The target was an acetyltransferase (ribosomal protein N-acetylase) from Bacillales.

Target sequence: MNNQILSARLTLTKVALPDWDLIRSIYSNPTLMEHIGATMSDEDIRRNFEKELAPWSLESTHWLTWIIRETDSGNDVGLISFCTRNRETLTAEVGFIILDGFKGKGYATEAIRRVFDFAVDTFGFKKFTAVCSEEHVASRRVLEKAGMKLDKIVPESTEIAGKIVNDCFYSLEK

Starting minibinder sequence: LLVRKVEVSEYDLGDERRIVIKIYVYDDDGNYVRITIIIRIYRNDDGDLEVEVRIHARDIRFV

The predicted pose of the binder on its target:
Amino acid sequence: MNNQILSARLTLTKVALPDWDLIRSIYSNPTLMEHIGATMSDEDIRRNFEKELAPWSLESTHWLTWIIRETDSGNDVGLISFCTRNRETLTAEVGFIILDGFKGKGYATEAIRRVFDFAVDTFGFKKFTAVCSEEHVASRRVLEKAGMKLDKIVPESTEIAGKIVNDCFYSLEK
Amino acid sequence: LLVRKVEVSEYDLGDERRIVIKIYVYDDDGNYVRITIIIRIYRNDDGDLEVEVRIHARDIRFV
């Protein structure tokens, strides 16, 4: 498997051991995790990180995670991941997190398009899904710009800071 | 299933009481999942106590 994916402005590199500090900083950051409404303990971040260091295949049950970097500067932009949800239909779920200093530059849309192409070309995936909170307008716009369609809204899926929130489910057929 | 954390919140909304339970677990595939249980307790027009429950699970690693 190719450990690197390139786009016009971005280099996506499969998560590796030196990425620990970045991964920890993301999942412990309540601002970045605002629309999730939870952060993770160091123990849980490490547990997930160590699983994601392993080689990935269609048989894997964990997320395949790529660190997103600006090619020219080397700056960390965020991460993007997918996991297999159905091996019979070749369906993957995709997810991403963009660091605050890099939002609003079209980077998430650019990355997700390249990840879709990679997943199709390398593994034969036929369908992609994504979930985000209804109020996370920026993520909804990214998914829509990437060609995904809103399938359903699940009402009252969770609560964040005293407010009941709904989840939007998106999909894309290839 | 490996339970990692349980959070309970209660809200008095005047005409209803709401209890939110969030359970953070590793599922059988090892994925980190939040189960959210929302319980609404209120009295209907006849004065009877009603309880409504919603349950939803989501992988919370991504937006």

All structures and effects described here came from computational prediction, and no binding was measured.

Design 1 made the substitutions Y26F, R54A and D59E in the starting binder and was predicted to weaken binding greatly. F26 still lay against the target's D44 and R47 but, lacking a hydroxyl, lost the hydrogen bonds to target D44 and N48. A54 gave up a salt bridge to target E156, and the longer E59 lost both the salt bridge to target R85 and the hydrogen bond to target W63. Any of these polar losses could have contributed, and the start remained the incumbent, the best design so far.

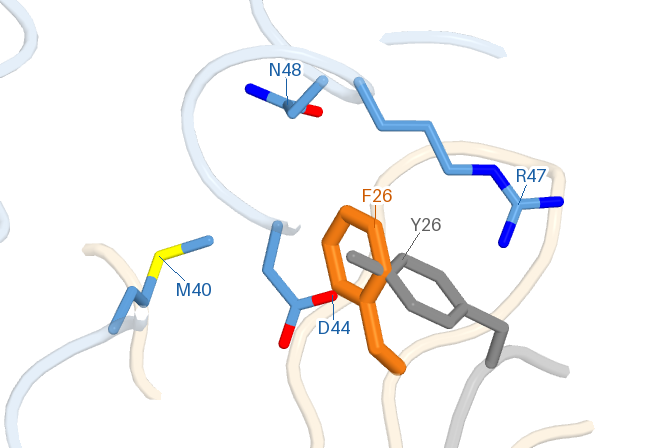
Y26F near target M40, D44, R47 and N48, with the old side chain in gray, the new one in orange and target residues in blue. These views use one predicted model apiece and draw its polar contacts as dashes; a bond that most other predictions lack is treated as absent in the text.

Design 2 combined L2M, I38Q, R40K and F62M, and weaker binding was predicted. In the binder's C-terminal tail, F62 had rested against target W63, L79, S81 and G95, whereas the flexible M62 made only glancing contacts. Q38 traded packing for a hydrogen bond to the backbone of target E156, K40 formed a salt bridge with that glutamate, and M2 stayed peripheral. The new polar contacts apparently did not make up for the lost packing.

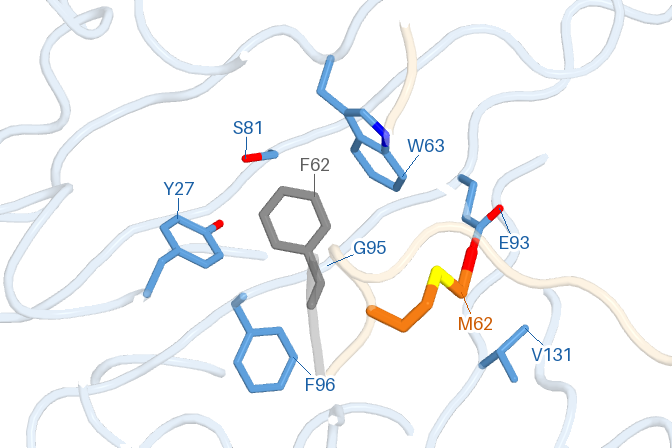
F62M among target Y27, W63, S81, F96 and V131.

With Y24L, Y32K, H56L and V63R, design 3 was predicted to bind far more weakly. No reliable complex emerged, so only the old contacts offered clues. The binder's Y24 had covered target A38, Y32 target M40 and D44, H56 target S157 and F169, and V63 target F96. Removing rings from the sheet while bringing charges to partly nonpolar sites may have been too disruptive.

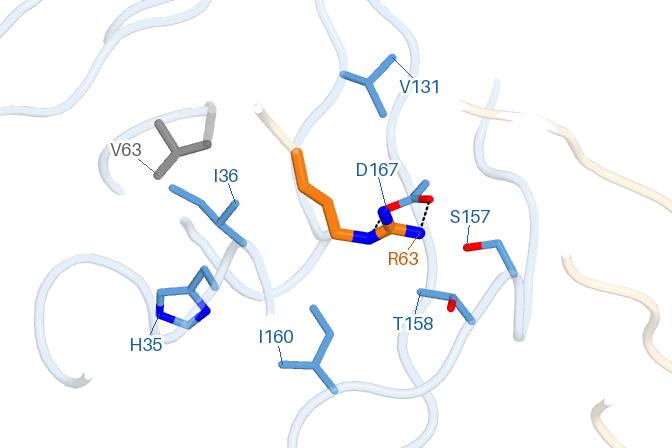
V63R with target H35, I36, V131 and D167.

Design 4 introduced Y11L, R18Y, R61K and F62G, which together were predicted to strengthen binding. On the first strand, L11 lost tyrosine's hydrogen bond to target E159 but nestled against target G162 and I164. Y18, on the second strand, kept the contact with target I164 and added packing and a hydrogen bond at target E156. In the tail, K61 preserved the salt bridge to target E52, left target M40 and N48, and hydrogen-bonded to target Y27 and T65 beside W63. G62 gave up the phenyl ring's packing, but its flexibility may have helped its neighbors settle. All these substitutions were carried forward in the new incumbent.

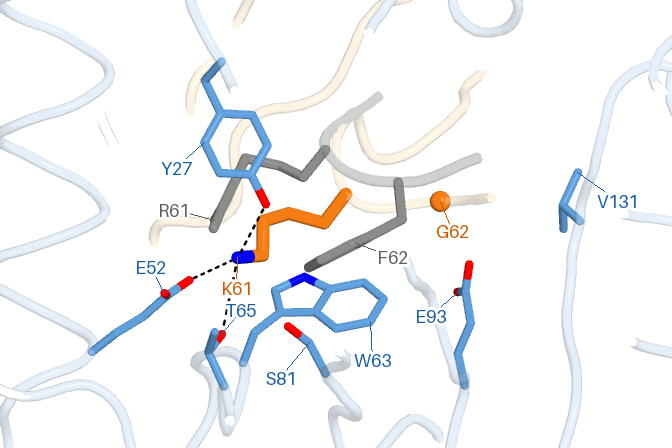
R61K and F62G among target Y27, E52, W63, T65 and S81.

A large weakening of binding was predicted for design 5, carrying S9R, L11W, D59L and G62V. The model could not place it with confidence. Leucine could not reproduce the polar bonds from binder D59 to target W63 and R85, and valine would restrict the tail more than glycine. The bulkier R9 and W11 may also have fitted poorly beside the target's stretch from E159 to I164.

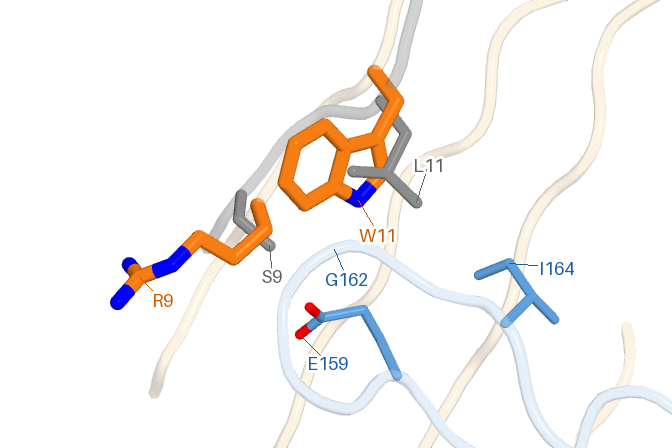
L11W and S9R near target E159, G162 and I164, with the variant laid onto the earlier design's pose.

Design 6, with Y26F, T36S and V63N, was predicted to bind more strongly. The terminal V63 had packed against target G95, F96 and C132, with a backbone hydrogen bond to target V131. N63 kept that packing, and its amide, both a donor and an acceptor, bonded to the target backbone at V94, F96 and V131. Its own backbone engaged target F96, H136 and S139. This network was the likeliest source of the gain, since S36 merely retained threonine's contacts with target T158 and F26 again lost the hydroxyl's bonds. Y26F alone therefore seemed an unlikely cause of design 1's decline. Design 6 became the incumbent with all its substitutions.

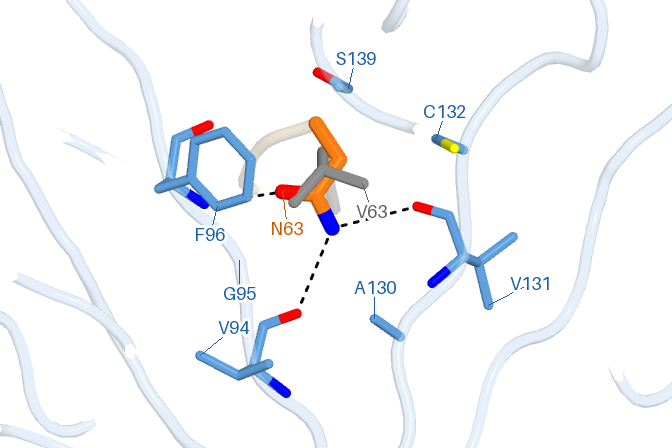
V63N among target V94, G95, F96, V131, C132 and S139.

In design 7, L2M, F26T, Y32R and R54V were predicted to weaken binding sharply, and no dependable pose was found. The binder's F26 had lain along target helix residues D44, R47 and N48, and Y32 against target M40. Losing both rings probably stripped that patch, while V54 could not keep the salt bridge to target E156. Binder L2 had contributed little contact.

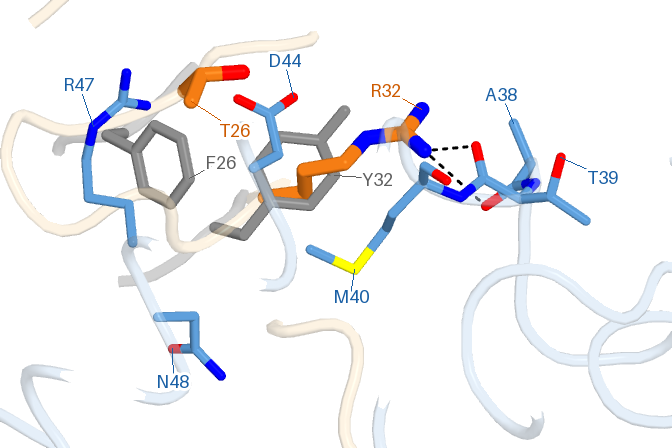
Y32R and F26T near target M40, D44, R47 and N48.

Design 8 carried L1M, I38V and R40K and left predicted binding essentially unchanged. Neither residue at binder position 1 held a contact. The shorter V38 only brushed target S157 and T158, where isoleucine had packed, while K40 gained a salt bridge to target E156. These small effects may have cancelled, and the incumbent was retained.

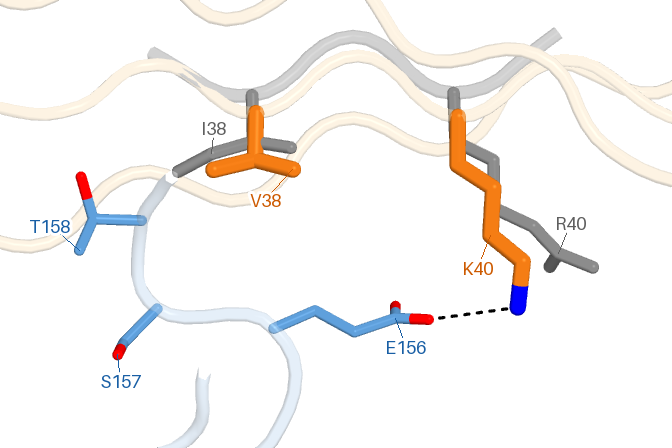
I38V and R40K beside target E156, S157 and T158.

S9F, G30S and S36T, in design 9, were predicted to make binding much weaker. F9 exchanged serine's hydrogen bond to target E159 for packing on target K163. S30 gained a hydrogen bond to target R47, but T36 lost hold of target T158, and binder Y18 left target E156. Because threonine at 36 had bonded to target T158 in earlier designs, a shift of the whole sheet seemed more plausible than a local misfit.

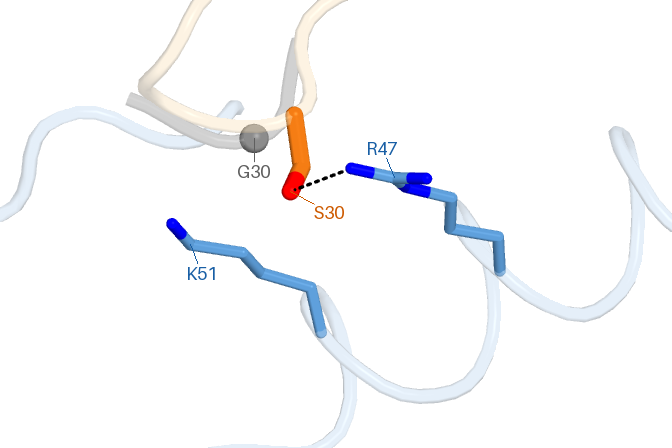
G30S beside target R47 and K51.

Design 10 brought together L2F, R40E and K61I, for a steep drop in predicted binding. I61 still touched target W63 and kept its backbone bond to target Y27, but without an amino group it lost the salt bridge to target E52 and the hydrogen bond to target T65. E40 put a negative charge near target E156. New packing between F2 and target R47 evidently did not offset these changes.

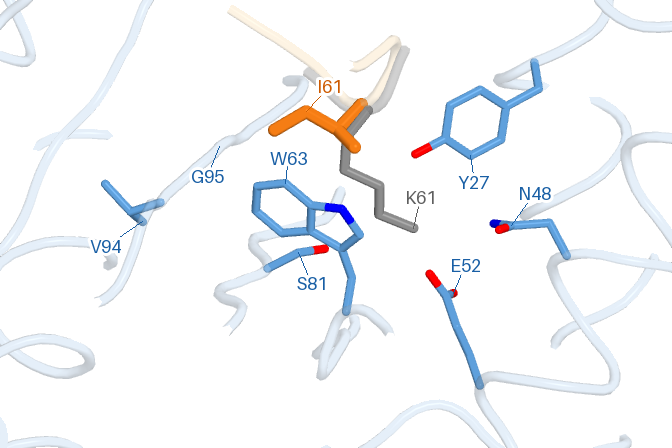
K61I among target Y27, E52, W63 and S81.

Design 11, containing K22Q, N31Q, Y32P and R54M, was predicted to weaken binding substantially. Q22 and M54 stayed in contact with the target but gave up salt bridges to its E159 and E156, respectively. Q31 swapped a hydrogen bond to the backbone of target T61 for packing on target H62 and W63. P32 still met target M40, although proline lacks a backbone NH and may have distorted the third strand. Neutralizing the side chains facing an acidic loop was another plausible cost.

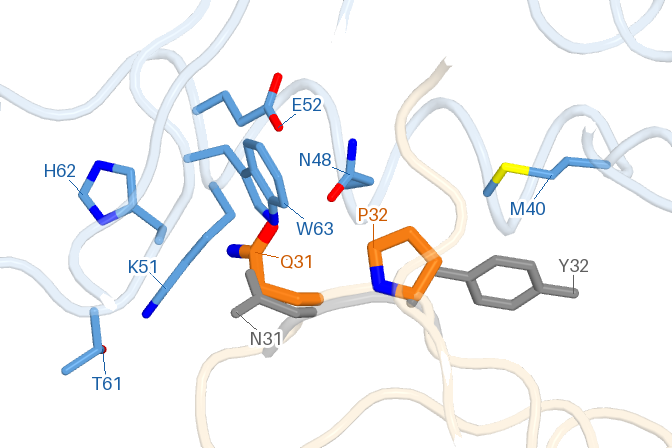
N31Q and Y32P near target M40, N48, T61, H62 and W63.

For design 12, with L2F, D59S and K61E, the prediction was far weaker binding. Its placement was uncertain, but the substitutions removed both of the charges that had paired with target R85 and E52. Glutamate at binder position 61 would also be expected to repel target E52. The peripheral L2F was a less likely cause.

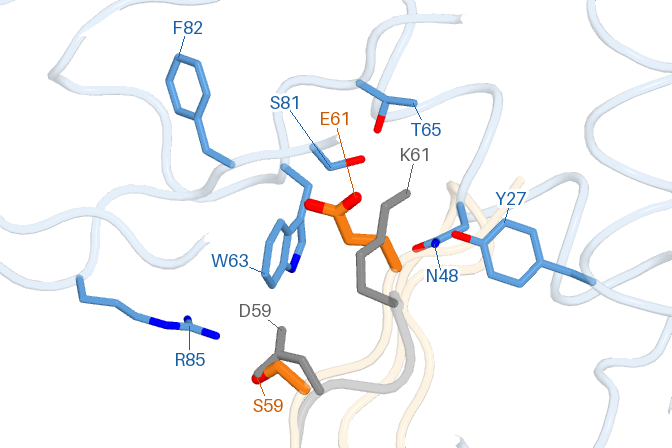
K61E and D59S near target Y27, W63, T65 and R85, with the variant laid onto the earlier design's pose.

Design 13 made E7Q, D29E, I60R and N63F and was predicted to weaken binding markedly. F63 packed against target G95, F96 and I97 and made a backbone bond to target C132, but asparagine's network was gone. R60 traded packing on target I36 for a salt bridge to target E52, E29 loosened its contact with target T61, and Q7 made no lasting contact. Binder R4 also lost its salt bridges to target E43 and D44, so the disturbance reached beyond the tail.

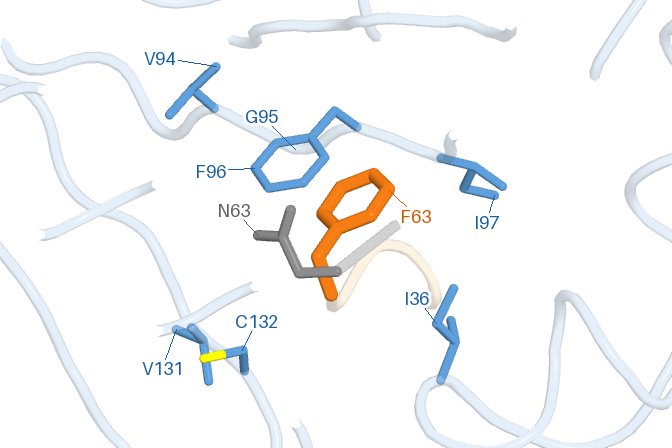
N63F among target V94, G95, F96, I97, V131 and C132.

Predicted binding fell heavily with K5A, Y18H and D59E in design 14, which yielded no trustworthy pose. Binder K5 had only skimmed target A38 and T39. The shorter H18 may have failed to span target E156 and I164 as tyrosine had. D59E had also appeared in design 1, where it lost the bonds to target W63 and R85, suggesting that side-chain length mattered here as well as charge.

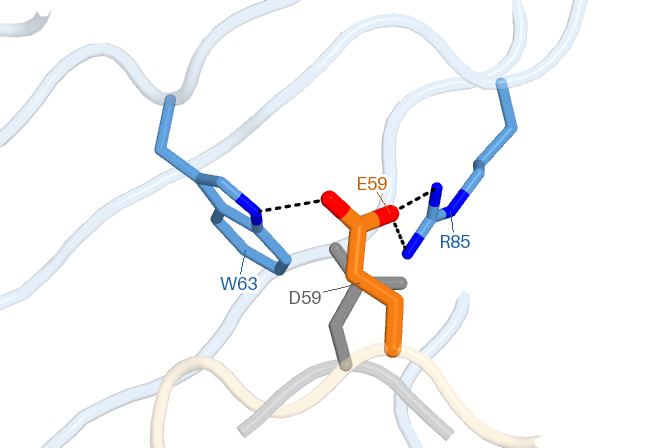
D59E beside target W63 and R85.

Design 15 combined L11I, R34M, K61E and G62D and was predicted to bind much more weakly. The complex could not be modelled reliably. M34 could not supply arginine's hydrogen bond to the backbone of target I36, and the branched I11 may have packed differently against target G162 and I164. E61 and D62 made the tail acidic where lysine had paired with target E52.

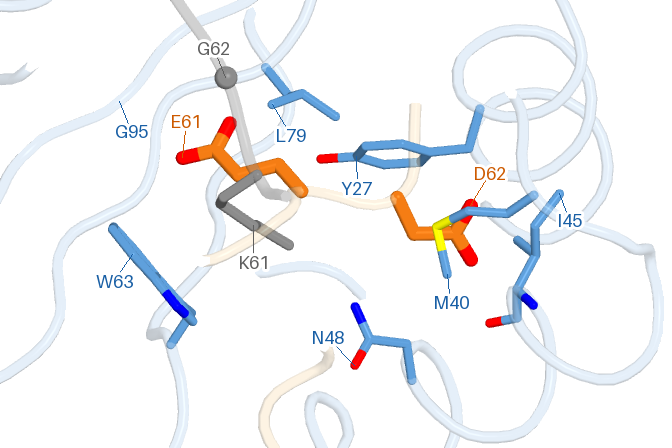
K61E and G62D near target Y27, N48, W63 and L79, with the variant laid onto the earlier design's pose.

The substitutions R4Y, E7K and K61N of design 16 were predicted to weaken binding severely, again without a credible pose. Binder R4 had formed salt bridges with target E43 and D44, and K61 with target E52, none of which the neutral replacements could keep. The new charge at binder position 7, which had only grazed target A38, had no obvious acidic partner.

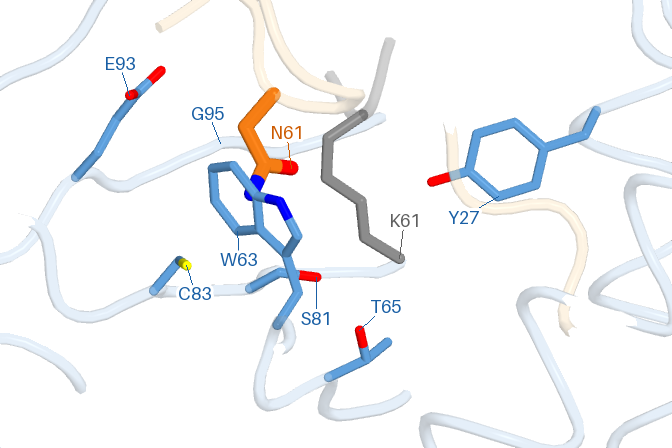
K61N near target Y27, W63, T65 and S81, with the variant laid onto the earlier design's pose.

Design 17 carried L2F, L11K and S36G and was predicted to weaken binding. K11 kept much of leucine's packing and added a salt bridge to target E159 and a hydrogen bond to the backbone of target G162, while F2 leaned on target R47. G36, however, lost serine's hydrogen bond and packing at target T158, and glycine tends to destabilize a strand. That may have outweighed the added contacts.

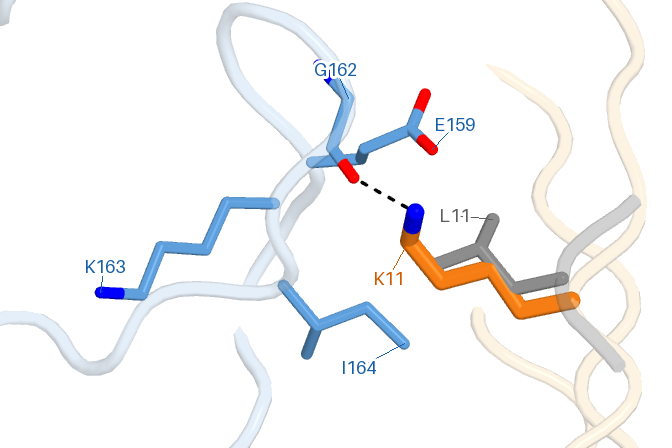
L11K beside target E159, G162, K163 and I164.

Design 18 restored starting residues through L11Y, K61R, G62F and N63V, and predicted binding weakened. Y11 regained its hydrogen bond to target E159, R61 returned to target M40 and N48 while still pairing with target E52, and F62 packed against target W63, L79 and S81 again. V63 touched target F96 and H136 but lacked asparagine's hydrogen bonds. The result supported the value of the reverted residues as a set, without singling out any one.

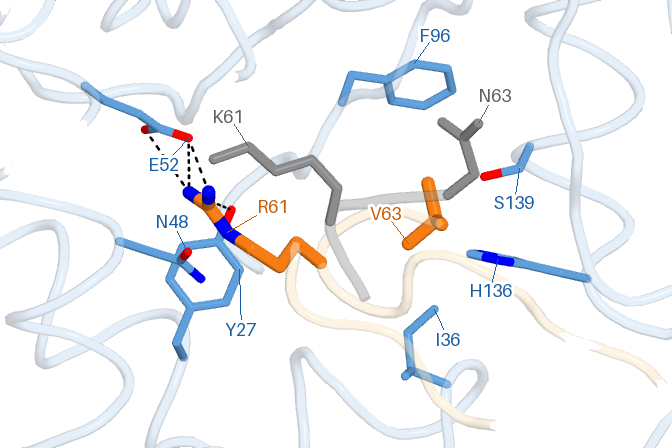
N63V and K61R among target Y27, N48, E52, F96, H136 and S139.

Design 6 was the best overall, with a confidently modelled interface and stronger predicted binding than the start. It carried Y11L, R18Y, Y26F, T36S, R61K, F62G and V63N.

Final sequence: LLVRKVEVSELDLGDERYIVIKIYVFDDDGNYVRISIIIRIYRNDDGDLEVEVRIHARDIKGN

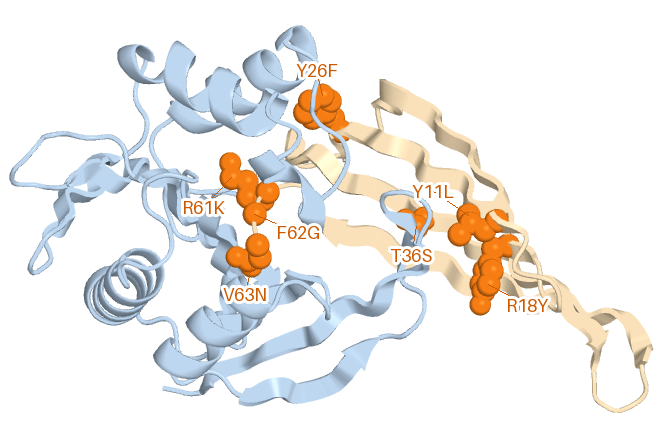
The whole final complex, with the target in pale blue, the binder in pale orange and side chains that differ from the start as orange spheres.

The predictions favored a binder with a polar, closely fitted tail, although substitutions always came in groups and each preference was an inference. The favored tail had aspartate at 59 for target W63 and R85, isoleucine at 60 for target I36, lysine at 61 for target E52 and T65, a flexible glycine at 62, and asparagine at 63 for the target backbone around V94, F96 and V131.

On the binder's sheet, the predictions favored positive charges facing target acids: R4 at E43 and D44, K22 at E159, and R54 at E156. They also favored aromatic rings at binder positions 26 and 32 against the target's M40 to N48 region. Along the target's E156 to I164 stretch, the preferred binder residues were leucine at 11, tyrosine at 18 and small hydroxyl-bearing side chains at 9 and 36. The changes to avoid were replacing binder D59, even with glutamate, putting a neutral or acidic residue at 61, removing the sheet's rings or salt bridges, and adding negative charge near target E156.